Engineer: The target is the CheW protein from Spirochaetota: MGHNNQYLTFRLEDEQYAVSVYSVREVLEYAPITRLPQTAAYLKGVINLRGVGIPVIDLRTKFGMPEVPVTKDTSIIVLDITGREGLLIIGALADSVQEVIELEARDIEPAPRFGNNLAVEYIQGIGKKDGKFIIILNMDKILSTDDVIDISHLDTQGTQIPISESTT

The starting minibinder is: MKLVLVVVQSKDFEVEFLVEEEYKPLFEDASVVPSKPDRVLVLYRSEGRPRIESVDYKDGEIVTVEFELPLGGEYEVIEVEARFRRLR

Predicted starting complex, target first:
Amino acid sequence: MGHNNQYLTFRLEDEQYAVSVYSVREVLEYAPITRLPQTAAYLKGVINLRGVGIPVIDLRTKFGMPEVPVTKDTSIIVLDITGREGLLIIGALADSVQEVIELEARDIEPAPRFGNNLAVEYIQGIGKKDGKFIIILNMDKILSTDDVIDISHLDTQGTQIPISESTT
Amino acid sequence: MKLVLVVVQSKDFEVEFLVEEEYKPLFEDASVVPSKPDRVLVLYRSEGRPRIESVDYKDGEIVTVEFELPLGGEYEVIEVEARFRRLR
Repeated sequence: MGHNNQYLTFRLEDEQYAVSVYSVREVLEYAPITRLPQTAAYLKGVINLRGVGIPVIDLRTKFGMPEVPVTKDTSIIVLDITGREGLLIIGALADSVQEVIELEARDIEPAPRFGNNLAVEYIQGIGKKDGKFIIILNMDKILSTDDVIDISHLDTQGTQIPISESTT
Repeated sequence: MKLVLVVVQSKDFEVEFLVEEEYKPLFEDASVVPSKPDRVLVLYRSEGRPRIESVDYKDGEIVTVEFELPLGGEYEVIEVEARFRRLR
């Protein structure tokens, strides 16, 4: 029986986050992103991954954090997202990627609720490792319905998202 | 030109990588983690930075995998023959 208790950890600002490795396709170093006109601010644009245009979102912007300059540690986590409209492949910007860790259910606590804000729906739980808290994300819930629609329009306008001088 | 066999045993997998000798250090420190039923993640470090590639595989069969490696600040694609064996 398949059991996935392994998580890829990454950093946004001073906080550690994690996603299930089940959703992870690869981790790339930052590559220049081709911006698309008339898209939400958190949809930074597309990258060319082996001839396929992959939309990239900025988790900082999605979570309401300030943007920061790209560094040598900046990475793109390529993910499989399962939504109502089927599977999507997206990239997510992270300040740095750290490691794969194992967390048992006993190491994961329910997400705390502060006030009546429902913005934490994409937080699966809070893991603990080595005295540090890790915010575990459910990537299938990170995109709103509008986000999925916007990304689907990129996918349906052709087989490839335009990449400047690169071949497809 | 000189190929070497690198054997890595992670918690869930034993993996054999047949690579050119110059890439041996990258694969010696690699680990392999299950993702989906027919997919693994190969984790390695390049210039101190973690990298992850996904590989579609069949248990015990040799597959040819393309890795995109940022070696020395340059982007290279290398082909690696690999065999992934699940350890229960």

All structures and binding effects here are computed predictions, with no experimental measurements behind them.

The first variant combines P34K, L41F and S54H. Binder P34 grazes target N4, Q6 and V21, L41 rests against target V21 and V24, and S54 hydrogen-bonds to target R25's backbone. What happens?

Analyst: The combination is predicted to be very harmful, so the starting design remains the baseline. No reliable binding arrangement emerges. Larger side chains may crowd the interface, but no single replacement can be blamed.

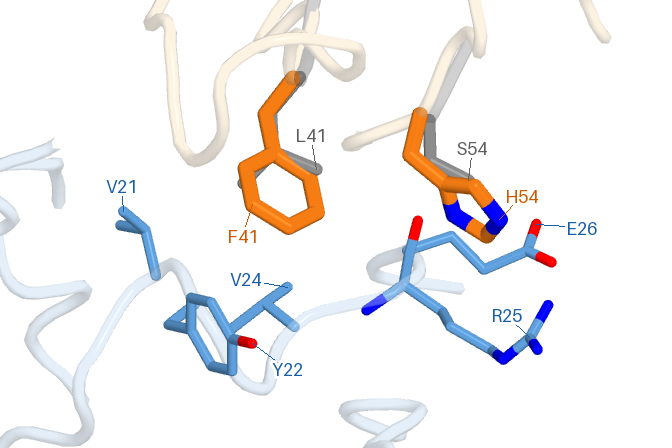
L41F and S54H overlaid on the earlier pose near target V21, V24 and R25, with old side chains gray, new ones orange and target residues blue. Dashes in these pictures mark polar contacts in a single prediction; the discussion ignores those that don't recur across predictions.

Engineer: What about E68T, where the glutamate only brushes target R50?

Analyst: It is predicted to be harmless but no real gain, and the baseline stands. Threonine hydrogen-bonds to target R50, while contacts gained and lost elsewhere may cancel out.

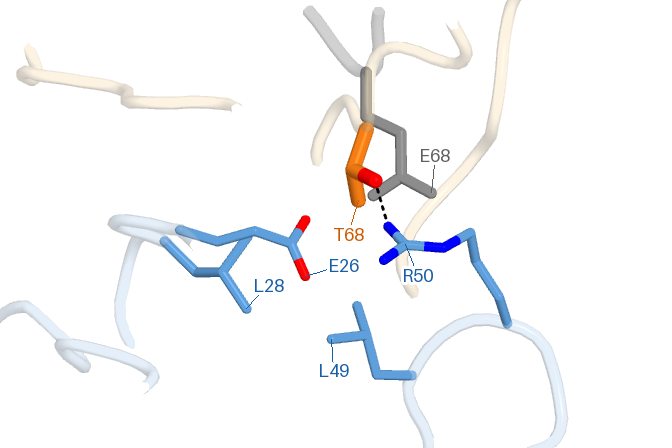
E68T near target L28, L49 and R50.

Engineer: Next come P50Y, I52F and E68Y. Binder P50 touches target V97, and E68 skims target R50. I52 contacts target L8, E26 and V27, pairing backbones with V27.

Analyst: Together they are predicted to be severely harmful, leaving the placement uncertain. Three aromatic rings may be too bulky here.

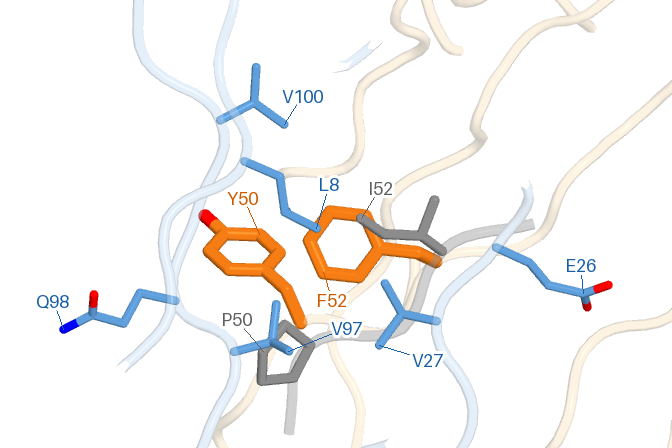
I52F and P50Y near target L8, V27 and V97.

Engineer: And L43F, R49F and I52L? Besides I52's contacts, these involve L43 against target V100, and R49's salt bridge to target E29 and hydrogen bond to target K72.

Analyst: This set is predicted to be harmful, with no dependable pose. Phenylalanine cannot reproduce arginine's polar bonds, which may contribute.

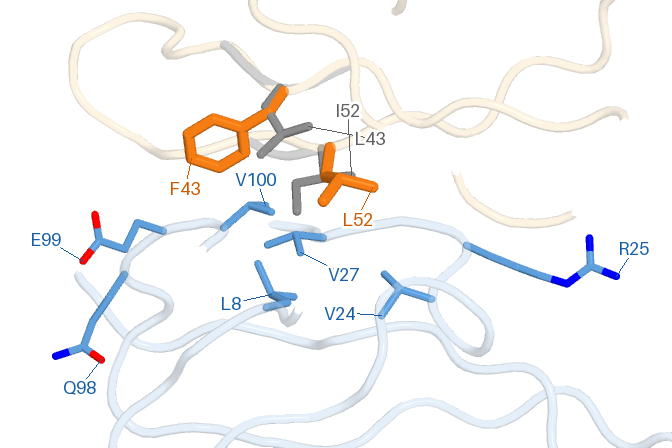
I52L and L43F near target L8, V27 and V100.

Engineer: How does V77D fare? That valine has no steady target contact.

Analyst: The replacement is predicted to be harmful, and the complex becomes uncertain. Contacts don't explain it, though aspartate generally suits a strand less well than valine.

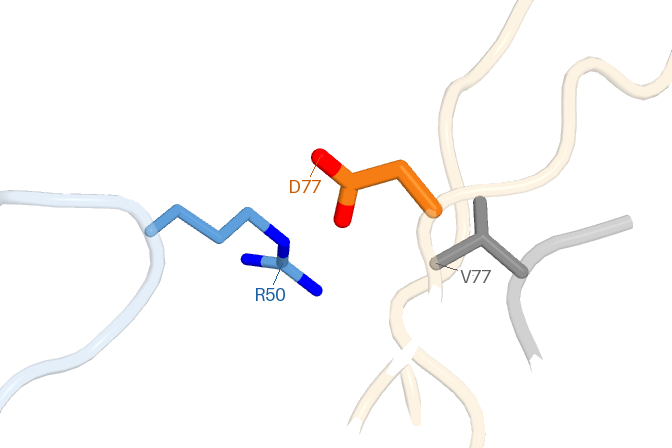
V77D near target R50.

Engineer: What about I52A, shortening the side chain that meets target L8, E26 and V27?

Analyst: It is predicted to be helpful and becomes the baseline. Alanine gives up target L8 and E26 but keeps its contact and backbone pairing with V27. Binder R49 switches its salt bridge from target E29 to D73, and binder R51 reaches target L28. A small side chain probably lets the paired strands settle together more comfortably.

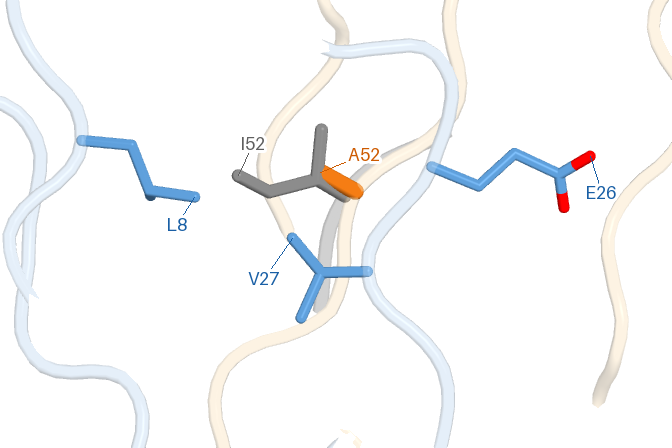
I52A near target L8, E26 and V27.

Engineer: Now take S35F, L43F and R49S. Binder S35 touches target V21, L43 meets target V100, and R49 engages target K72 and D73.

Analyst: The prediction is that these are very harmful, with no trustworthy pose. Added bulk or the loss of arginine's salt bridge could be responsible.

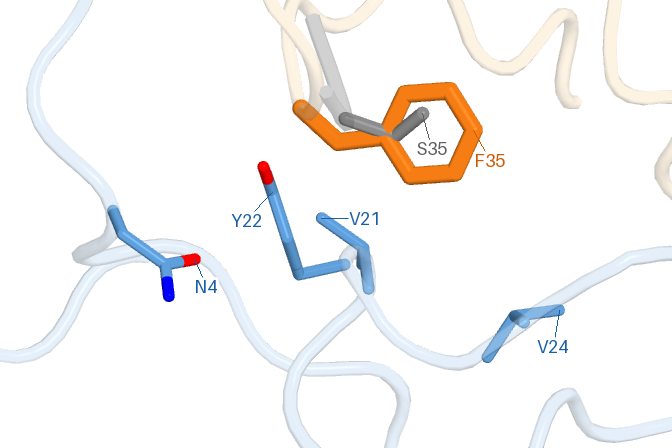
S35F near target V21 and Y22.

Engineer: What of V33L, A52M and V77R? Binder V33 lies against target Q6, A52 pairs with target V27, and V77 grazes target R50.

Analyst: They are predicted to be strongly harmful, and the binder finds no convincing position. Methionine may crowd the strand pairing, while the new arginine could repel target R50.

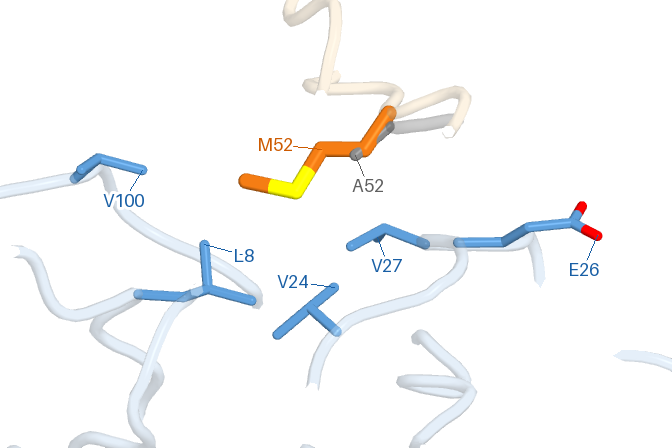
A52M near target L8, V27 and V100.

Engineer: Another variant has A52I, I62T and Y75D. Binder A52 sits against target V27, loop residue I62 has no steady partner, and Y75 touches target E29.

Analyst: This trio is predicted to be very harmful, with its placement unresolved. Restoring isoleucine presumably undoes alanine's benefit, and aspartate may repel target E29.

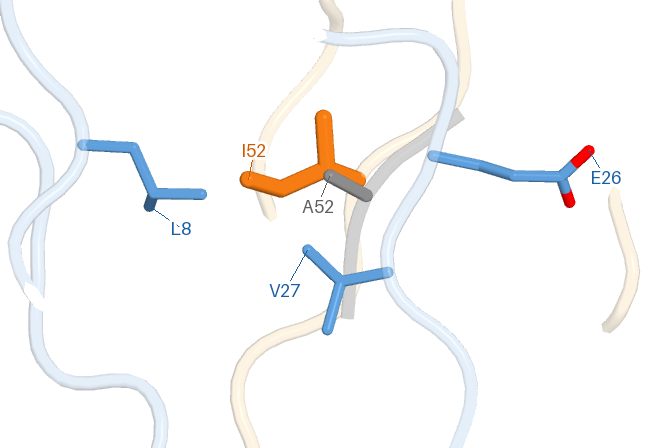
A52I near target L8, E26 and V27.

Engineer: How about S35Y, P37V and S54Y? Binder S35 contacts target V21, loop residue P37 has no lasting contact, and S54 pairs backbones with target R25.

Analyst: These are predicted to be severely harmful and yield no credible pose. Tyrosines may not fit where serines did, though the lost proline could also matter.

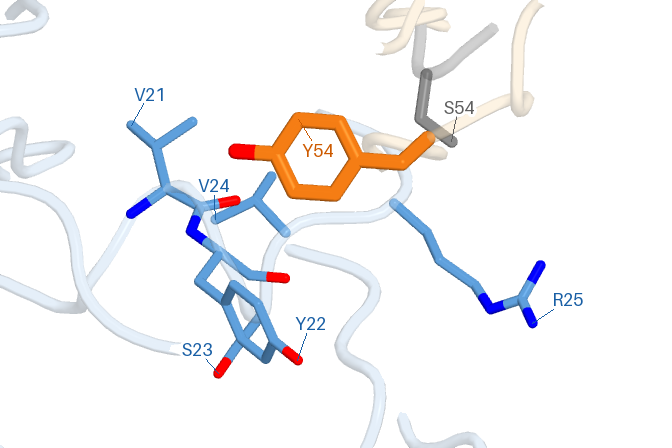
S54Y overlaid on the earlier pose near target Y22, V24 and R25.

Engineer: And V33H, S35M and L43G, whose current residues touch target Q6, V21 and V100, respectively?

Analyst: The variant is predicted to be very harmful, again without a clear arrangement. Glycine removes a hydrophobic side chain and may loosen the strand, but its effect isn't isolated.

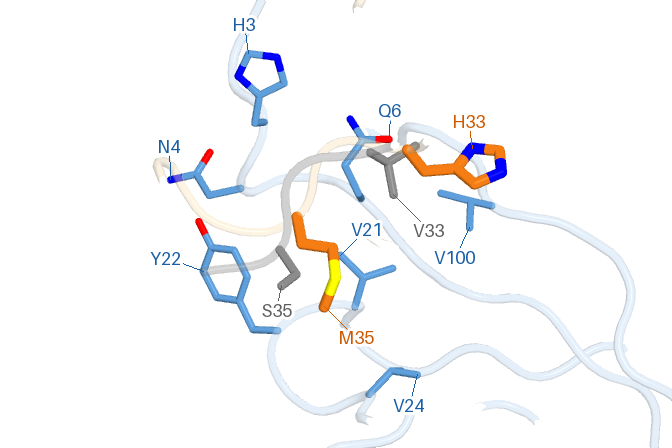
S35M and V33H near target Q6, V21 and Y22.

Engineer: Consider K24R, E53R and E74K. Binder K24 and E74 make no steady target contacts, while E53 lies against the likewise negative target E26.

Analyst: The three are predicted to be very helpful, and all enter the baseline. Binder R53 forms a salt bridge with target E26, despite lying near positive target R50. The other two still lack steady contacts. Turning repulsion into attraction is the likeliest explanation, although no variant separates the replacements.

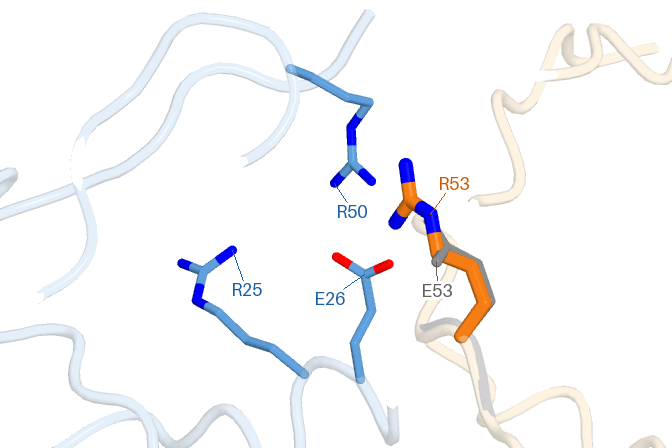
E53R near target R25, E26 and R50.

Engineer: What does A52L do alone, at the alanine paired with target V27?

Analyst: It is predicted to be strongly harmful. Leucine keeps the backbone pairing and contact with target V27, while target V100 exchanges binder L43 for V33. That suggests the extra bulk disturbs the neighbouring fit, consistent with alanine's advantage over isoleucine.

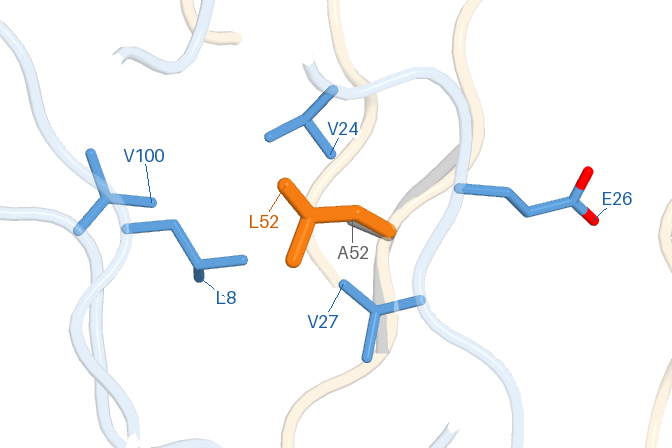
A52L near target L8, V27 and V100.

Engineer: Next are P34I, S35T and K74R. Binder P34 rests on target H3, S35 skims target H3, V21 and Y22, and K74 has no steady partner.

Analyst: Collectively they are predicted to be harmful. Binder I34 adds a hydrogen bond to target H3, T35 engages target V21 and Y22, and R74 stays unengaged. However, binder K36 loses its salt bridge to target D80, which may outweigh the gains.

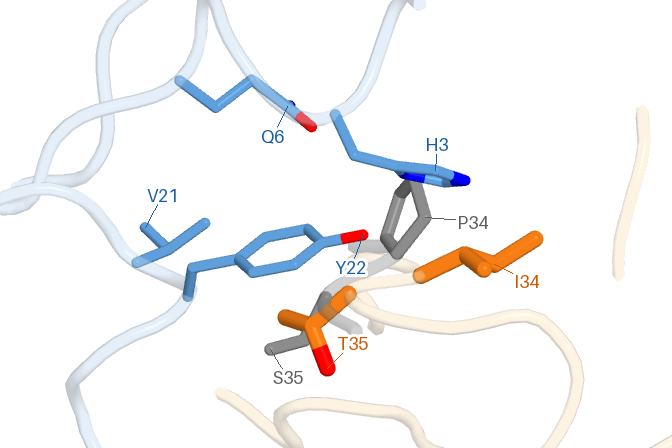
S35T and P34I near target H3, V21 and Y22.

Engineer: What about P50R, where the proline touches target V97 and Q98?

Analyst: This is predicted to be harmless, with little change either way, and is not kept. Arginine touches the same residues without a new salt bridge, suggesting a tolerant position.

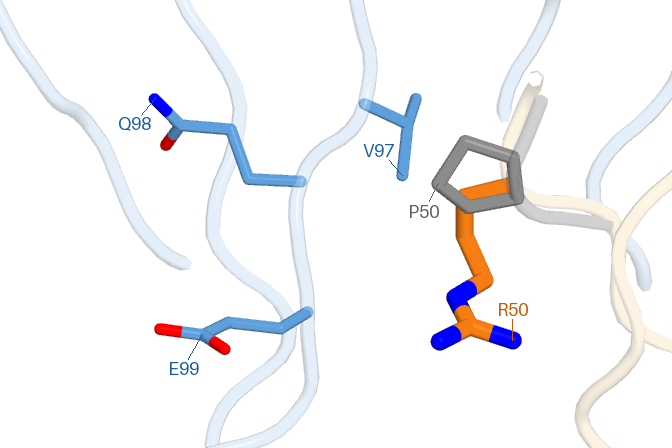
P50R near target V97, Q98 and E99.

Engineer: Suppose P50R comes with S54A and E68T. Binder P50 meets target V97 and Q98, and S54 hydrogen-bonds to target R25. E68 now touches target L49 and forms a salt bridge with target R50.

Analyst: That combination is predicted to be helpful and becomes the baseline. Binder R50 keeps proline's partners, and A54 retains the backbone pairing without serine's extra hydrogen bond. Binder T68 touches target L28 and L49 and hydrogen-bonds to target R50. Binder Y75 gains target I47, and V77 gains target R50. Broader packing may explain it. P50R and E68T each changed little alone, so the benefit could come from S54A or from the combination.

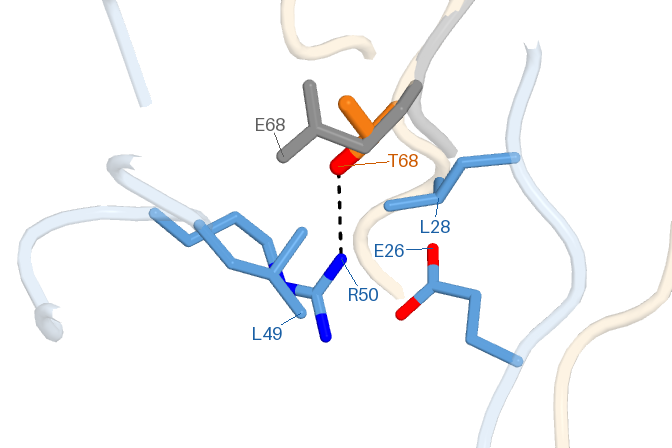
E68T near target L28, L49 and R50.

Engineer: How do S31D, E66I and V77D compare? Binder S31 has no steady contact, while E66 and V77 both lie against target R50.

Analyst: They are predicted to be harmful. None of the new residues holds a steady contact, the pose shifts, and binder T68 loses target L28 and L49. Losing the packing around target R50 may be the cause, and aspartate gains no salt bridge there.

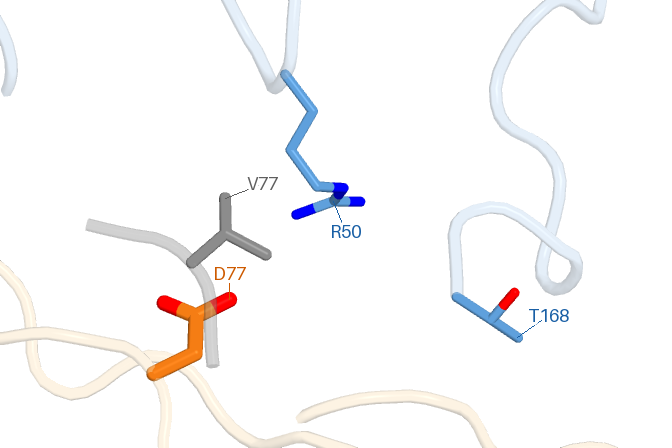
V77D near target R50 and T168.

Engineer: Which design is best overall?

Analyst: The one carrying K24R, P50R, I52A, E53R, S54A, E68T and E74K. It is predicted to be a large improvement on the start, with a confidently modelled interface.

Its sequence is: MKLVLVVVQSKDFEVEFLVEEEYRPLFEDASVVPSKPDRVLVLYRSEGRRRARAVDYKDGEIVTVEFTLPLGGKYEVIEVEARFRRLR

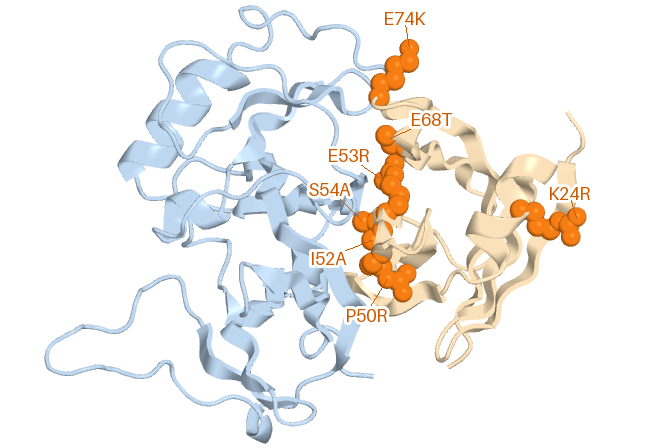
The final complex, with the target pale blue, the binder pale orange and side chains that differ from the start as orange spheres.

Engineer: What does this target want from a binder?

Analyst: The predictions favor a strand paired with the backbone of target R25 and V27, with small side chains at binder positions 52 and 54. The evidence is clearest for alanine at 52. Between them, a positive residue at 53 complements target E26.

Around that core, the favored design places hydrophobic L41 and L43 against target V21, V24 and V100. Binder T68, Y75, E66 and V77 cover the patch formed by target L28, I47, L49 and R50. Its salt bridges join binder K36 and R39 to target D80, R49 to target D73, and K11 to target E102, though none is tested alone.

The predictions argue against larger residues at 52 and aspartate at 77. More tentatively, since those replacements come only in groups, they disfavor bulky side chains at 35 and 54 and the removal of arginine at 49.